Student: What surface does the binder cover? The target is an AtuA-like ferredoxin-fold domain-containing protein from an unclassified Geomicrobium: MKTIRLHEVAHARAGDKGEDTTISVFLYDDTYYDQIVEQIGAEQVRAHFTGIASGVVECFLLPQLAAVHYVIRGTRKGGVAAALELDAHGKSLGWHLLQMHVKL

The starting design is an 86-residue minibinder: NVSKEDQARQQIFLEMLADLFPDIPKYEEMVQSDDIEAVIEYVGDVINDESAVKEILSRTKDPDDKAVLIKLIPVLRDFIKKYNAQ

Modelled complex:
Amino acid sequence: MKTIRLHEVAHARAGDKGEDTTISVFLYDDTYYDQIVEQIGAEQVRAHFTGIASGVVECFLLPQLAAVHYVIRGTRKGGVAAALELDAHGKSLGWHLLQMHVKL
Amino acid sequence: NVSKEDQARQQIFLEMLADLFPDIPKYEEMVQSDDIEAVIEYVGDVINDESAVKEILSRTKDPDDKAVLIKLIPVLRDFIKKYNAQ
């Protein structure tokens, strides 16, 4: 079993939805889709965004696209998230998610 | 009447389509008006037009974005086909 960074197997696109952030994660291929997505569920992403987001994380599986879509609540309400927004708004949060580790 | 889960999936799909087709000018209004049929019809016309697809790919400069679009094109065509068959 090998530990990798999510960016080694996936691309992410971030978007704005009011006070929230949406992030779509697209795997480059679907070979390990089920194994990967069980390690980046809503709770794991919520923990990874501690101090960045104030609210819940919703996770939606899109296996037809080899993708996972997240709605991350409260990323635009200031605090630590505001500091990240100043550096690279939205795109910085997608890259932050891609820093998660998964075991293959 | 559409379930909460189905509404969330439709919303996610529309958000991803807006990223692929930036010429959809009323994305938020279409979602709020439940005019998903109009969006699906427009996207279907574009994604099944090889000239339009080539134009979208040619204007996509980020190589990771381009790779995602290339992989998504056949998946979107299949989604549109299945959506229209129900």
């Amino acid at each position: 079993m090998k530990t990798i960074r999510l960016h080694e197997v996936a691309h992410a696109r971030a978007g704005d939805k009011g006070e929230d952030t949406t992030i779509s994660v697209f795997l480059y291929d679907d070979t390990y889709y089920d194994q990967i997505v069980e390690q980046i569920g809503a709770e794991q992403v919520r923990a990874h965004f501690t101090g960045i987001a104030s609210g819940v994380v919703e996770c939606f599986l899109l296996p037809q696209l080899a993708a996972v879509h997240y709605v991350i609540r409260g990323t635009r309400k200031g605090g630590v998230a505001a500091a990240l927004e100043l550096d690279a708004h939205g795109k910085s949060l997608g890259w932050h998610l891609l820093q998660m580790h998964v075991k293959l | 009447n559409v379930s909460k889960e189905d509404q969330a999936r439709q919303q996610i799909f529309l958000e991803m389509l807006a990223d692929l087709f930036p010429d959809i000018p009323k994305y938020e209004e279409m979602v709020q008006s439940d005019d998903i049929e109009a969006v699906i019809e427009y996207v279907g016309d574009v994604i099944n037009d090889e000239s339009a697809v080539k134009e979208i790919l040619s204007r996509t400069k980020d190589p990771d974005d381009k790779a995602v679009l290339i992989k998504l094109i056949p998946v979107l065509r299949d989604f549109i086909k299945k959506y229209n068959a129900q």

Tutor: It covers a face of β-strands and nearby loops, using helices 1 and 6. There the target offers hydrophobic F26, F60, L62 and L65 alongside polar H11, R13 and K17. The structures and outcomes we discuss all come from computation, and none is measured experimentally.

Student: What happens with D64Y, in helix 6?

Tutor: Binder D64 rests against target H11. The substitution is disfavored by the calculation, and the binder cannot be placed reliably. Tyrosine may be too bulky here.

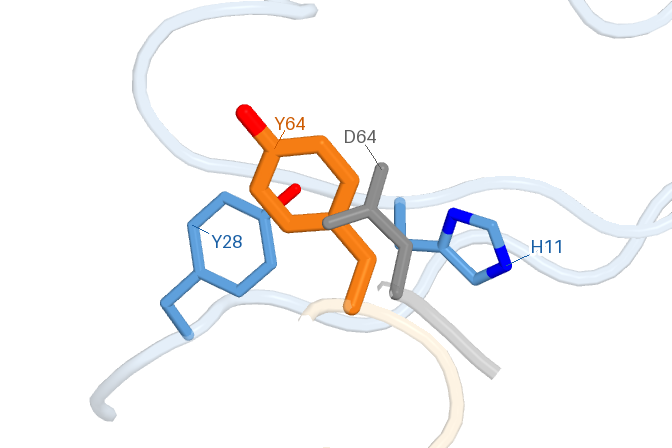
D64Y near target H11 and Y28, with the old side chain gray, the new one orange and target residues blue. Throughout, dashed lines are the polar contacts of just the one model drawn; some don't hold up in repeat predictions, and the text doesn't count them.

Student: And D65Q, next door?

Tutor: Binder D65 hydrogen-bonds to target H11 and forms a salt bridge with target R13. Glutamine is predicted to diminish binding sharply, leaving no trustworthy pose. An amide can hydrogen-bond but has no charge, so losing the salt bridge is a plausible cause.

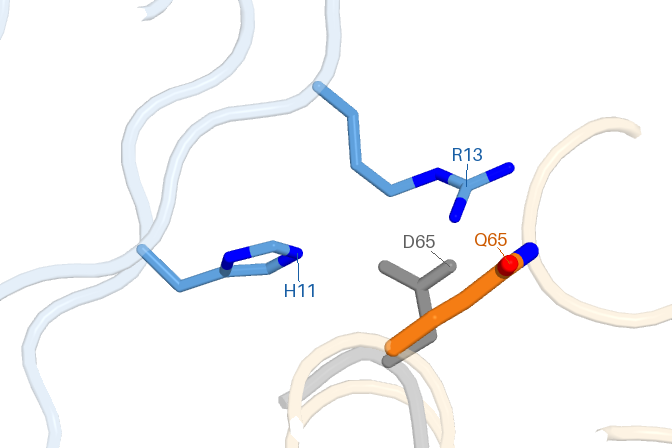
D65Q laid onto the earlier pose, with target H11 and R13.

Student: What about D19Q/D64S/K71F?

Tutor: Binder D19, in helix 1, pairs with target R13, while binder D64 touches target H11 and binder K71 grazes target L27 and Y28. This variant is far less likely to bind, by the model. Its placement is uncertain, and no single substitution can be blamed.

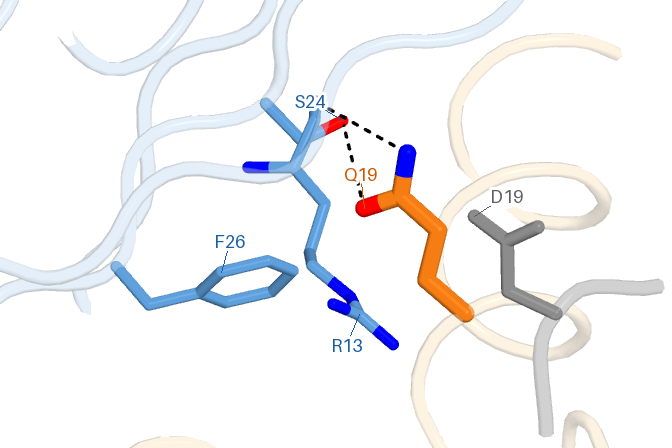
D19Q with target R13, S24 and F26.

Student: How does L72W fare?

Tutor: Binder L72, in helix 6, lies against target L65. The calculation strongly disfavors tryptophan and finds no dependable pose. The large ring probably overfills the space available.

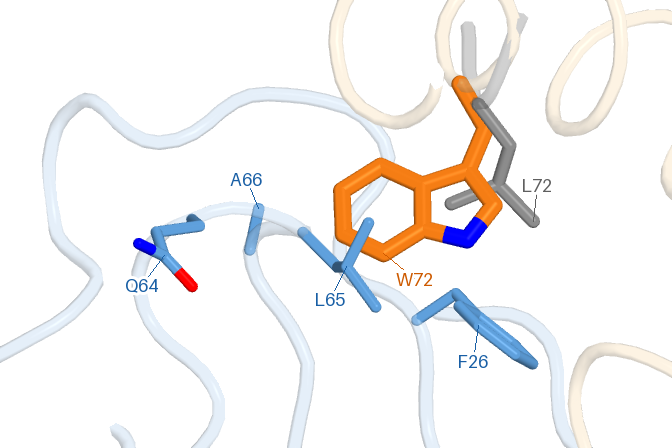
L72W laid onto the earlier pose, with target F26, Q64, L65 and A66.

Student: And D78E, further along that helix?

Tutor: Binder D78 has no lasting contact with the target. The substitution is predicted to boost binding, making this the current lead. Glutamate finds no steady partner either, but binder R9 gains a hydrogen bond to the backbone of target L61, so the benefit may be indirect.

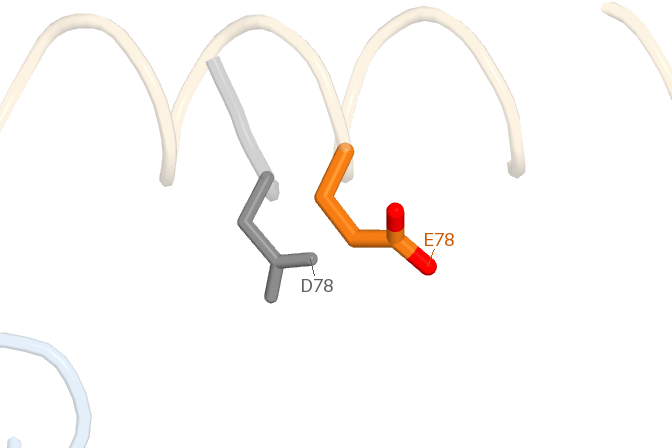
D78E, with no target residue close enough to draw.

Student: What does F13V/D19S/D64E do on top of that?

Tutor: Binder F13, in helix 1, touches target L62 and L65, while the two aspartates meet target R13 and H11. Predicted binding diminishes greatly, with no reliable pose. A smaller hydrophobic side chain or a lost charge could contribute, but this step cannot separate the substitutions.

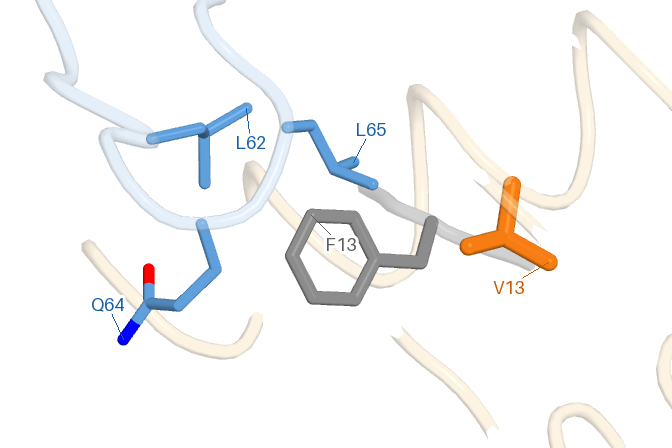
F13V with target L62, Q64 and L65.

Student: What about D19N?

Tutor: This replaces the aspartate that bridges to target R13. The variant is less likely to bind, by the model. The pose shifts, and binder N19 hydrogen-bonds with target R13, T22, S24 and the G15 backbone. However, binder R9 and F13 leave target L62, and R9 loses its bond to target L61, which may outweigh the gains.

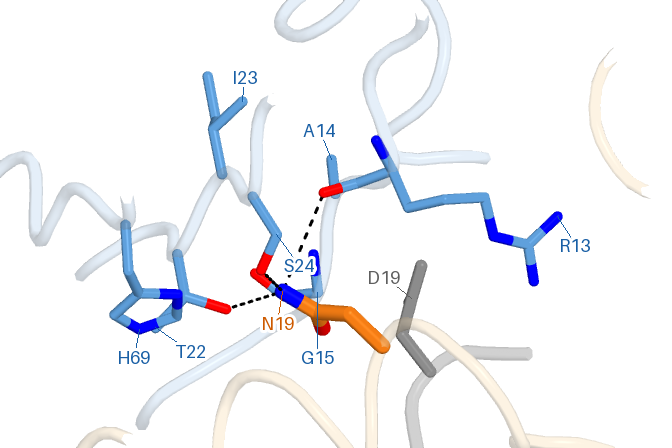
D19N, with the old binder laid onto the new pose, near target R13, G15, T22 and S24.

Student: And E41K, in helix 4?

Tutor: Binder E41 has no steady target partner. The charge reversal is disfavored by the calculation. Lysine has no partner either, yet binder R9 loses its bond to target L61 and binder L20 leaves target R13. Direct contacts do not explain why.

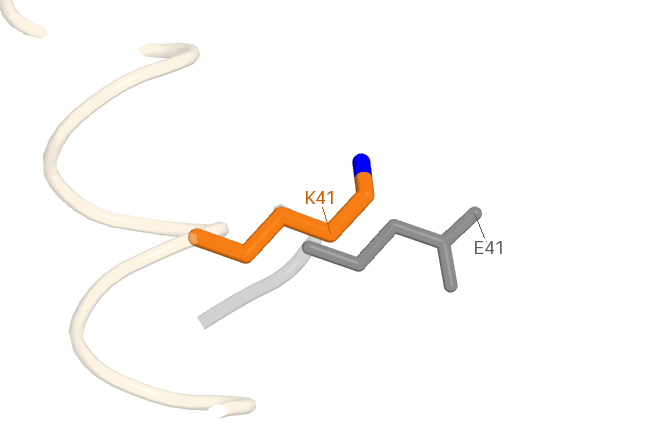
E41K, with no target residue within drawing range.

Student: What does V75L do?

Tutor: Binder V75, in helix 6, sits against target Q64 and L65. Leucine makes the design much less likely to bind, by the model, and its pose is unresolved. The longer side chain may crowd that loop in the current lead's arrangement.

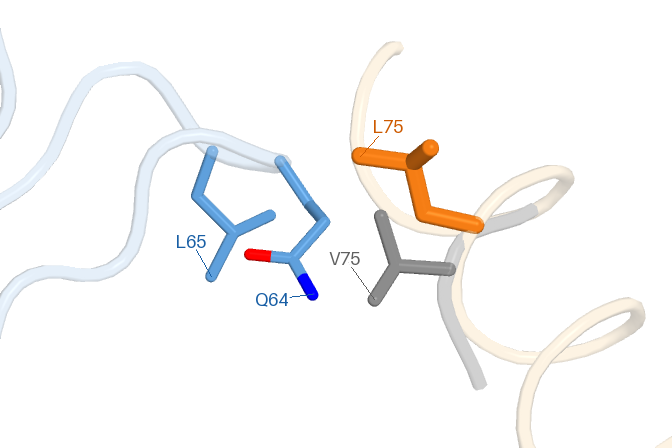
V75L laid onto the earlier pose, with target Q64 and L65.

Student: And V75N?

Tutor: The same valine contacts are at stake. Asparagine is heavily disfavored by the calculation, again without a credible pose. A polar amide probably makes a poor neighbor for target L65.

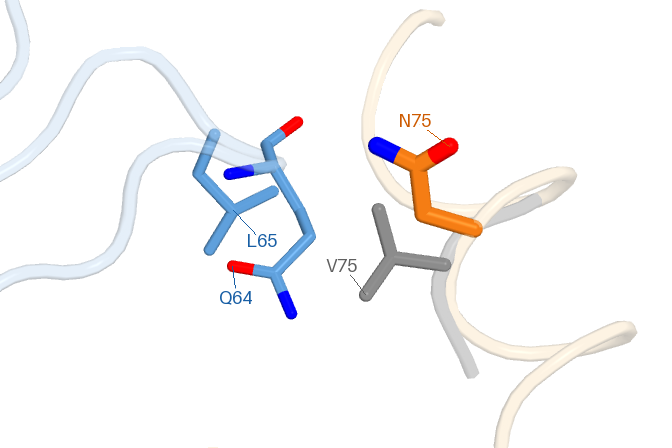
V75N laid onto the earlier pose, with target Q64 and L65.

Student: How does D64E do by itself?

Tutor: Binder D64 still touches target H11. Lengthening it is predicted to diminish binding severely. Glutamate hydrogen-bonds to target H11 and Y28, while binder R9 loses contact with target L62. These contacts hardly explain so large a drop, but they show that extra hydrogen bonds need not improve a design.

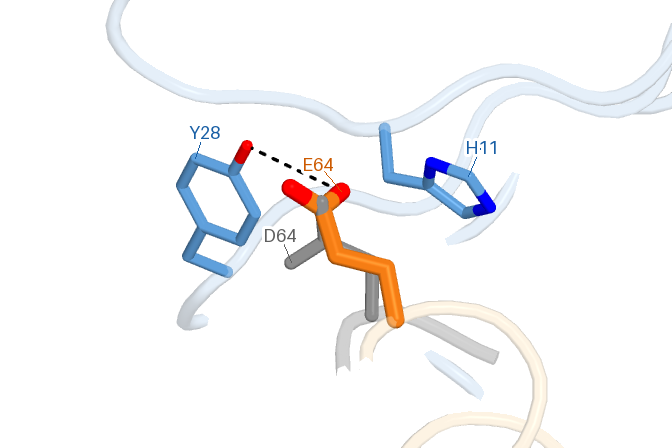
D64E with target H11 and Y28.

Student: What about D65I?

Tutor: Binder D65 bonds to target H11 and lies against target R13, pairing with its charge. By the model, the isoleucine variant is far less likely to bind. No firm pose emerges, and as with glutamine, the missing carboxylate is the likely cause.

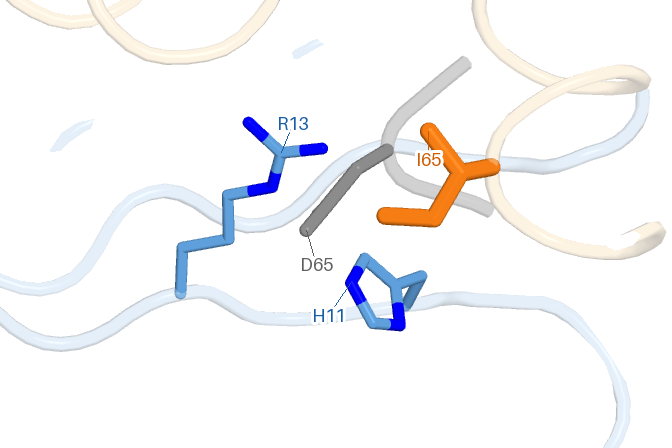
D65I with target H11 and R13.

Student: What happens with V2M/D19N/P25I?

Tutor: Binder V2, in a loop, and P25, in helix 2, lack steady target contacts, while binder D19 pairs with target R13. The combination is favored by the calculation and becomes the current lead, retaining D78E.

The pose shifts, and binder N19 hydrogen-bonds to target T22 and S24 and to the backbones of target R13 and G15. Binder E15 bonds to target H69, and binder M16 and L20 reach target L65 and F26, respectively. Binder R9 and F13 lose the same contacts as with D19N alone. Since that single substitution is disfavored, binder M2, I25 or both apparently change the balance, though neither steadily touches the target.

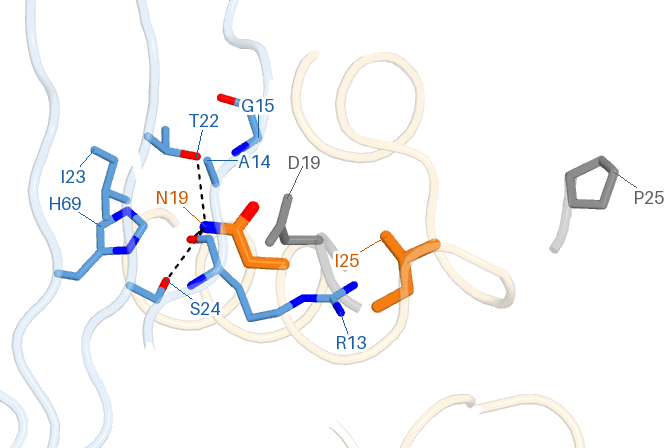
D19N and P25I, with the old binder laid onto the new pose, showing target R13, G15, T22 and S24.

Student: From there, what does N19Q do?

Tutor: Binder N19 holds that network with target R13, G15, T22 and S24. Glutamine is predicted to diminish binding greatly. It keeps only a bond to target T22 and one from its own backbone to target R13. Binder L20 also leaves target F26, and binder Y27 leaves target D16 and K17. The extra methylene probably pushes the amide out of register.

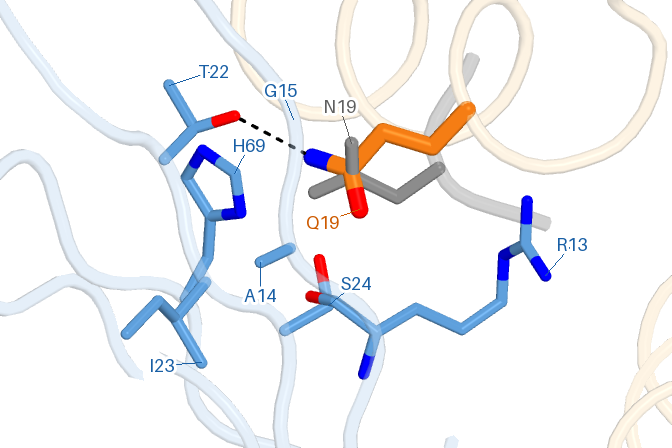
N19Q with target R13, G15, T22 and S24.

Student: And D65V/L72F/F79I, all in helix 6?

Tutor: Binder D65 engages target H11 and R13, binder L72 touches target F26 and L65, and binder F79 meets target Q64. The calculation strongly disfavors this step. Binder F72 keeps leucine's partners and I79 adds target L65, but V65 merely rests on target H11. The lost salt bridge fits earlier results, although its effect is not isolated here.

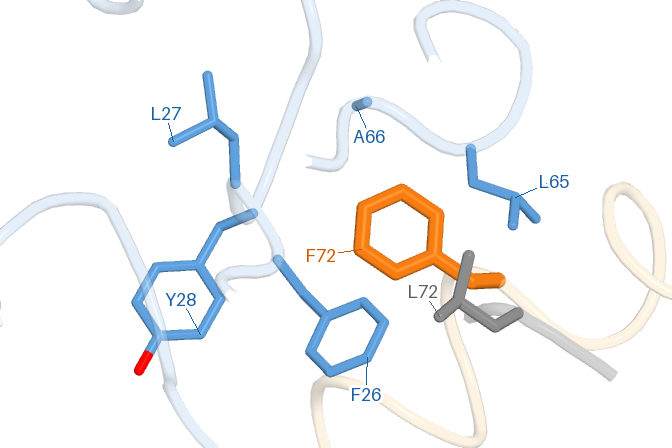
L72F with target F26, Y28 and L65.

Student: What about N19E?

Tutor: Again the asparagine bonded to target R13, G15, T22 and S24 is replaced. The result is much less likely to bind, by the model. Glutamate only brushes target R13 and A14, and binder E15 loses its bond to target H69. Being longer and lacking an amide donor, it presumably cannot rebuild the network.

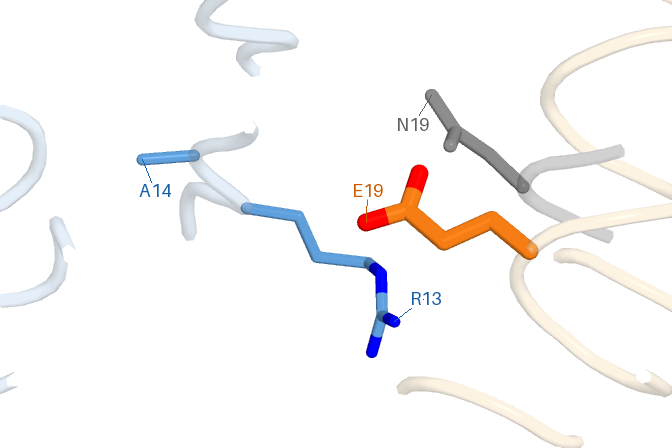
N19E, with the old binder laid onto the new pose, near target R13 and A14.

Student: How does Q10L, in helix 1, fare?

Tutor: Binder Q10 makes no consistent target contact. Leucine is predicted to boost binding and joins the current lead. It has no steady partner itself, but binder F13 regains target L62, binder M16 reaches target H69, and binder D62 forms a salt bridge with target R13. Some contacts lapse, including the bond from binder D64 to target Y28. Leucine may stabilize the helix and adjust how it sits.

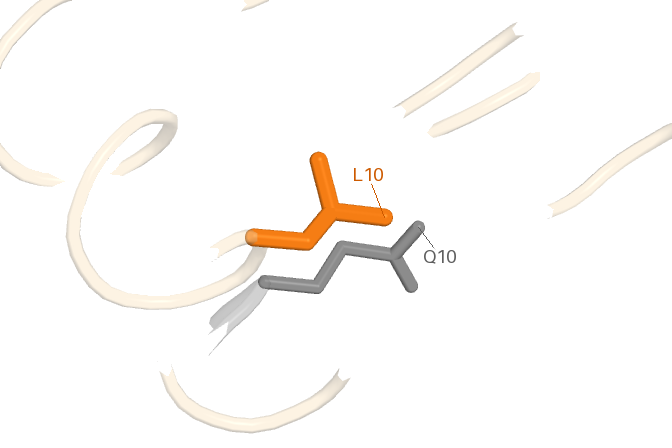
Q10L, with no target residue near enough to show.

Student: What does V75L do in this background?

Tutor: Binder V75 now touches only target Q64. Predicted binding is essentially unchanged, so the current lead keeps valine. Leucine reaches both target Q64 and L65, suggesting that the shifted pose has room the earlier one lacks.

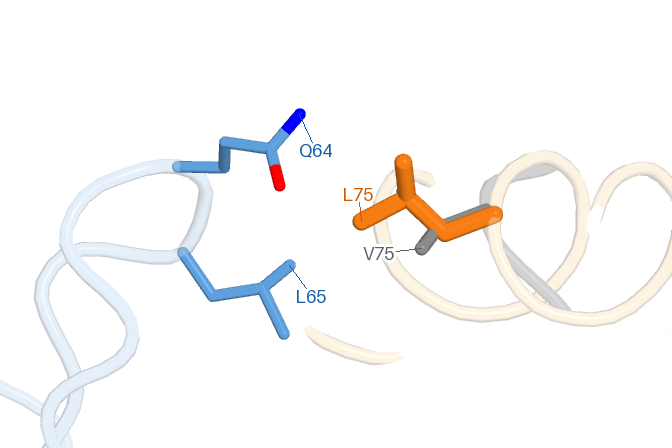
V75L with target Q64 and L65.

Student: And D49N?

Tutor: Binder D49 lies in a loop without a regular target partner. The calculation rates the variant about the same, and the current lead stands. Asparagine also makes no lasting contact, which fits a neutral result.

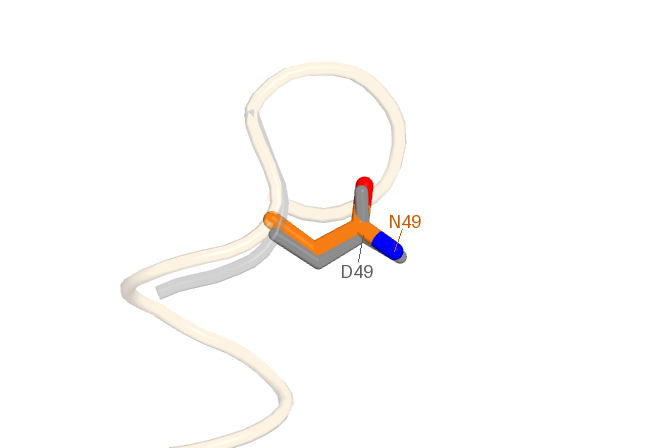
D49N, with no target residue close enough to appear.

Student: Which design comes out best overall?

Tutor: The one carrying V2M/Q10L/D19N/P25I/D78E, which has a confidently predicted interface and is far more likely to bind than the start, by the model: NMSKEDQARLQIFLEMLANLFPDIIKYEEMVQSDDIEAVIEYVGDVINDESAVKEILSRTKDPDDKAVLIKLIPVLREFIKKYNAQ

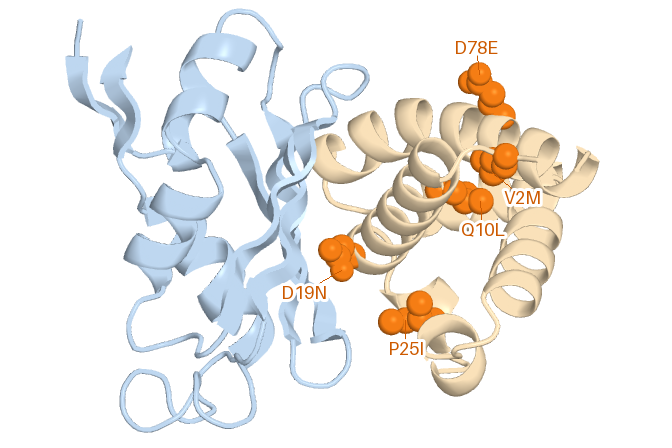
The final complex, with the target pale blue, the binder pale orange and side chains that differ from the start as orange spheres.

Student: So what does this target want from a binder?

Tutor: The predictions favor a hydrophobic patch beside closely fitted polar groups. Binder I12, F13, M16, L20 and V68 cover target F26, F60, L62 and L65. Acidic binder residues meet the positive charges, with E15 at target K17 and both D62 and D65 at target R13. Binder D65 also bonds to target H11, and every replacement tried there is strongly disfavored.

Length appears to matter too. At binder position 64, aspartate is favored over glutamate or tyrosine. At position 19, asparagine suits the target's backbone, T22 and S24, though it is favored over aspartate only alongside V2M/P25I. The predictions argue against glutamine or glutamate at 19, tryptophan at 72 and asparagine at 75, while tolerance of leucine at 75 depends on the background. They also favor binder L10 and E78 and disfavor K41, so positions without steady target contacts deserve attention as well.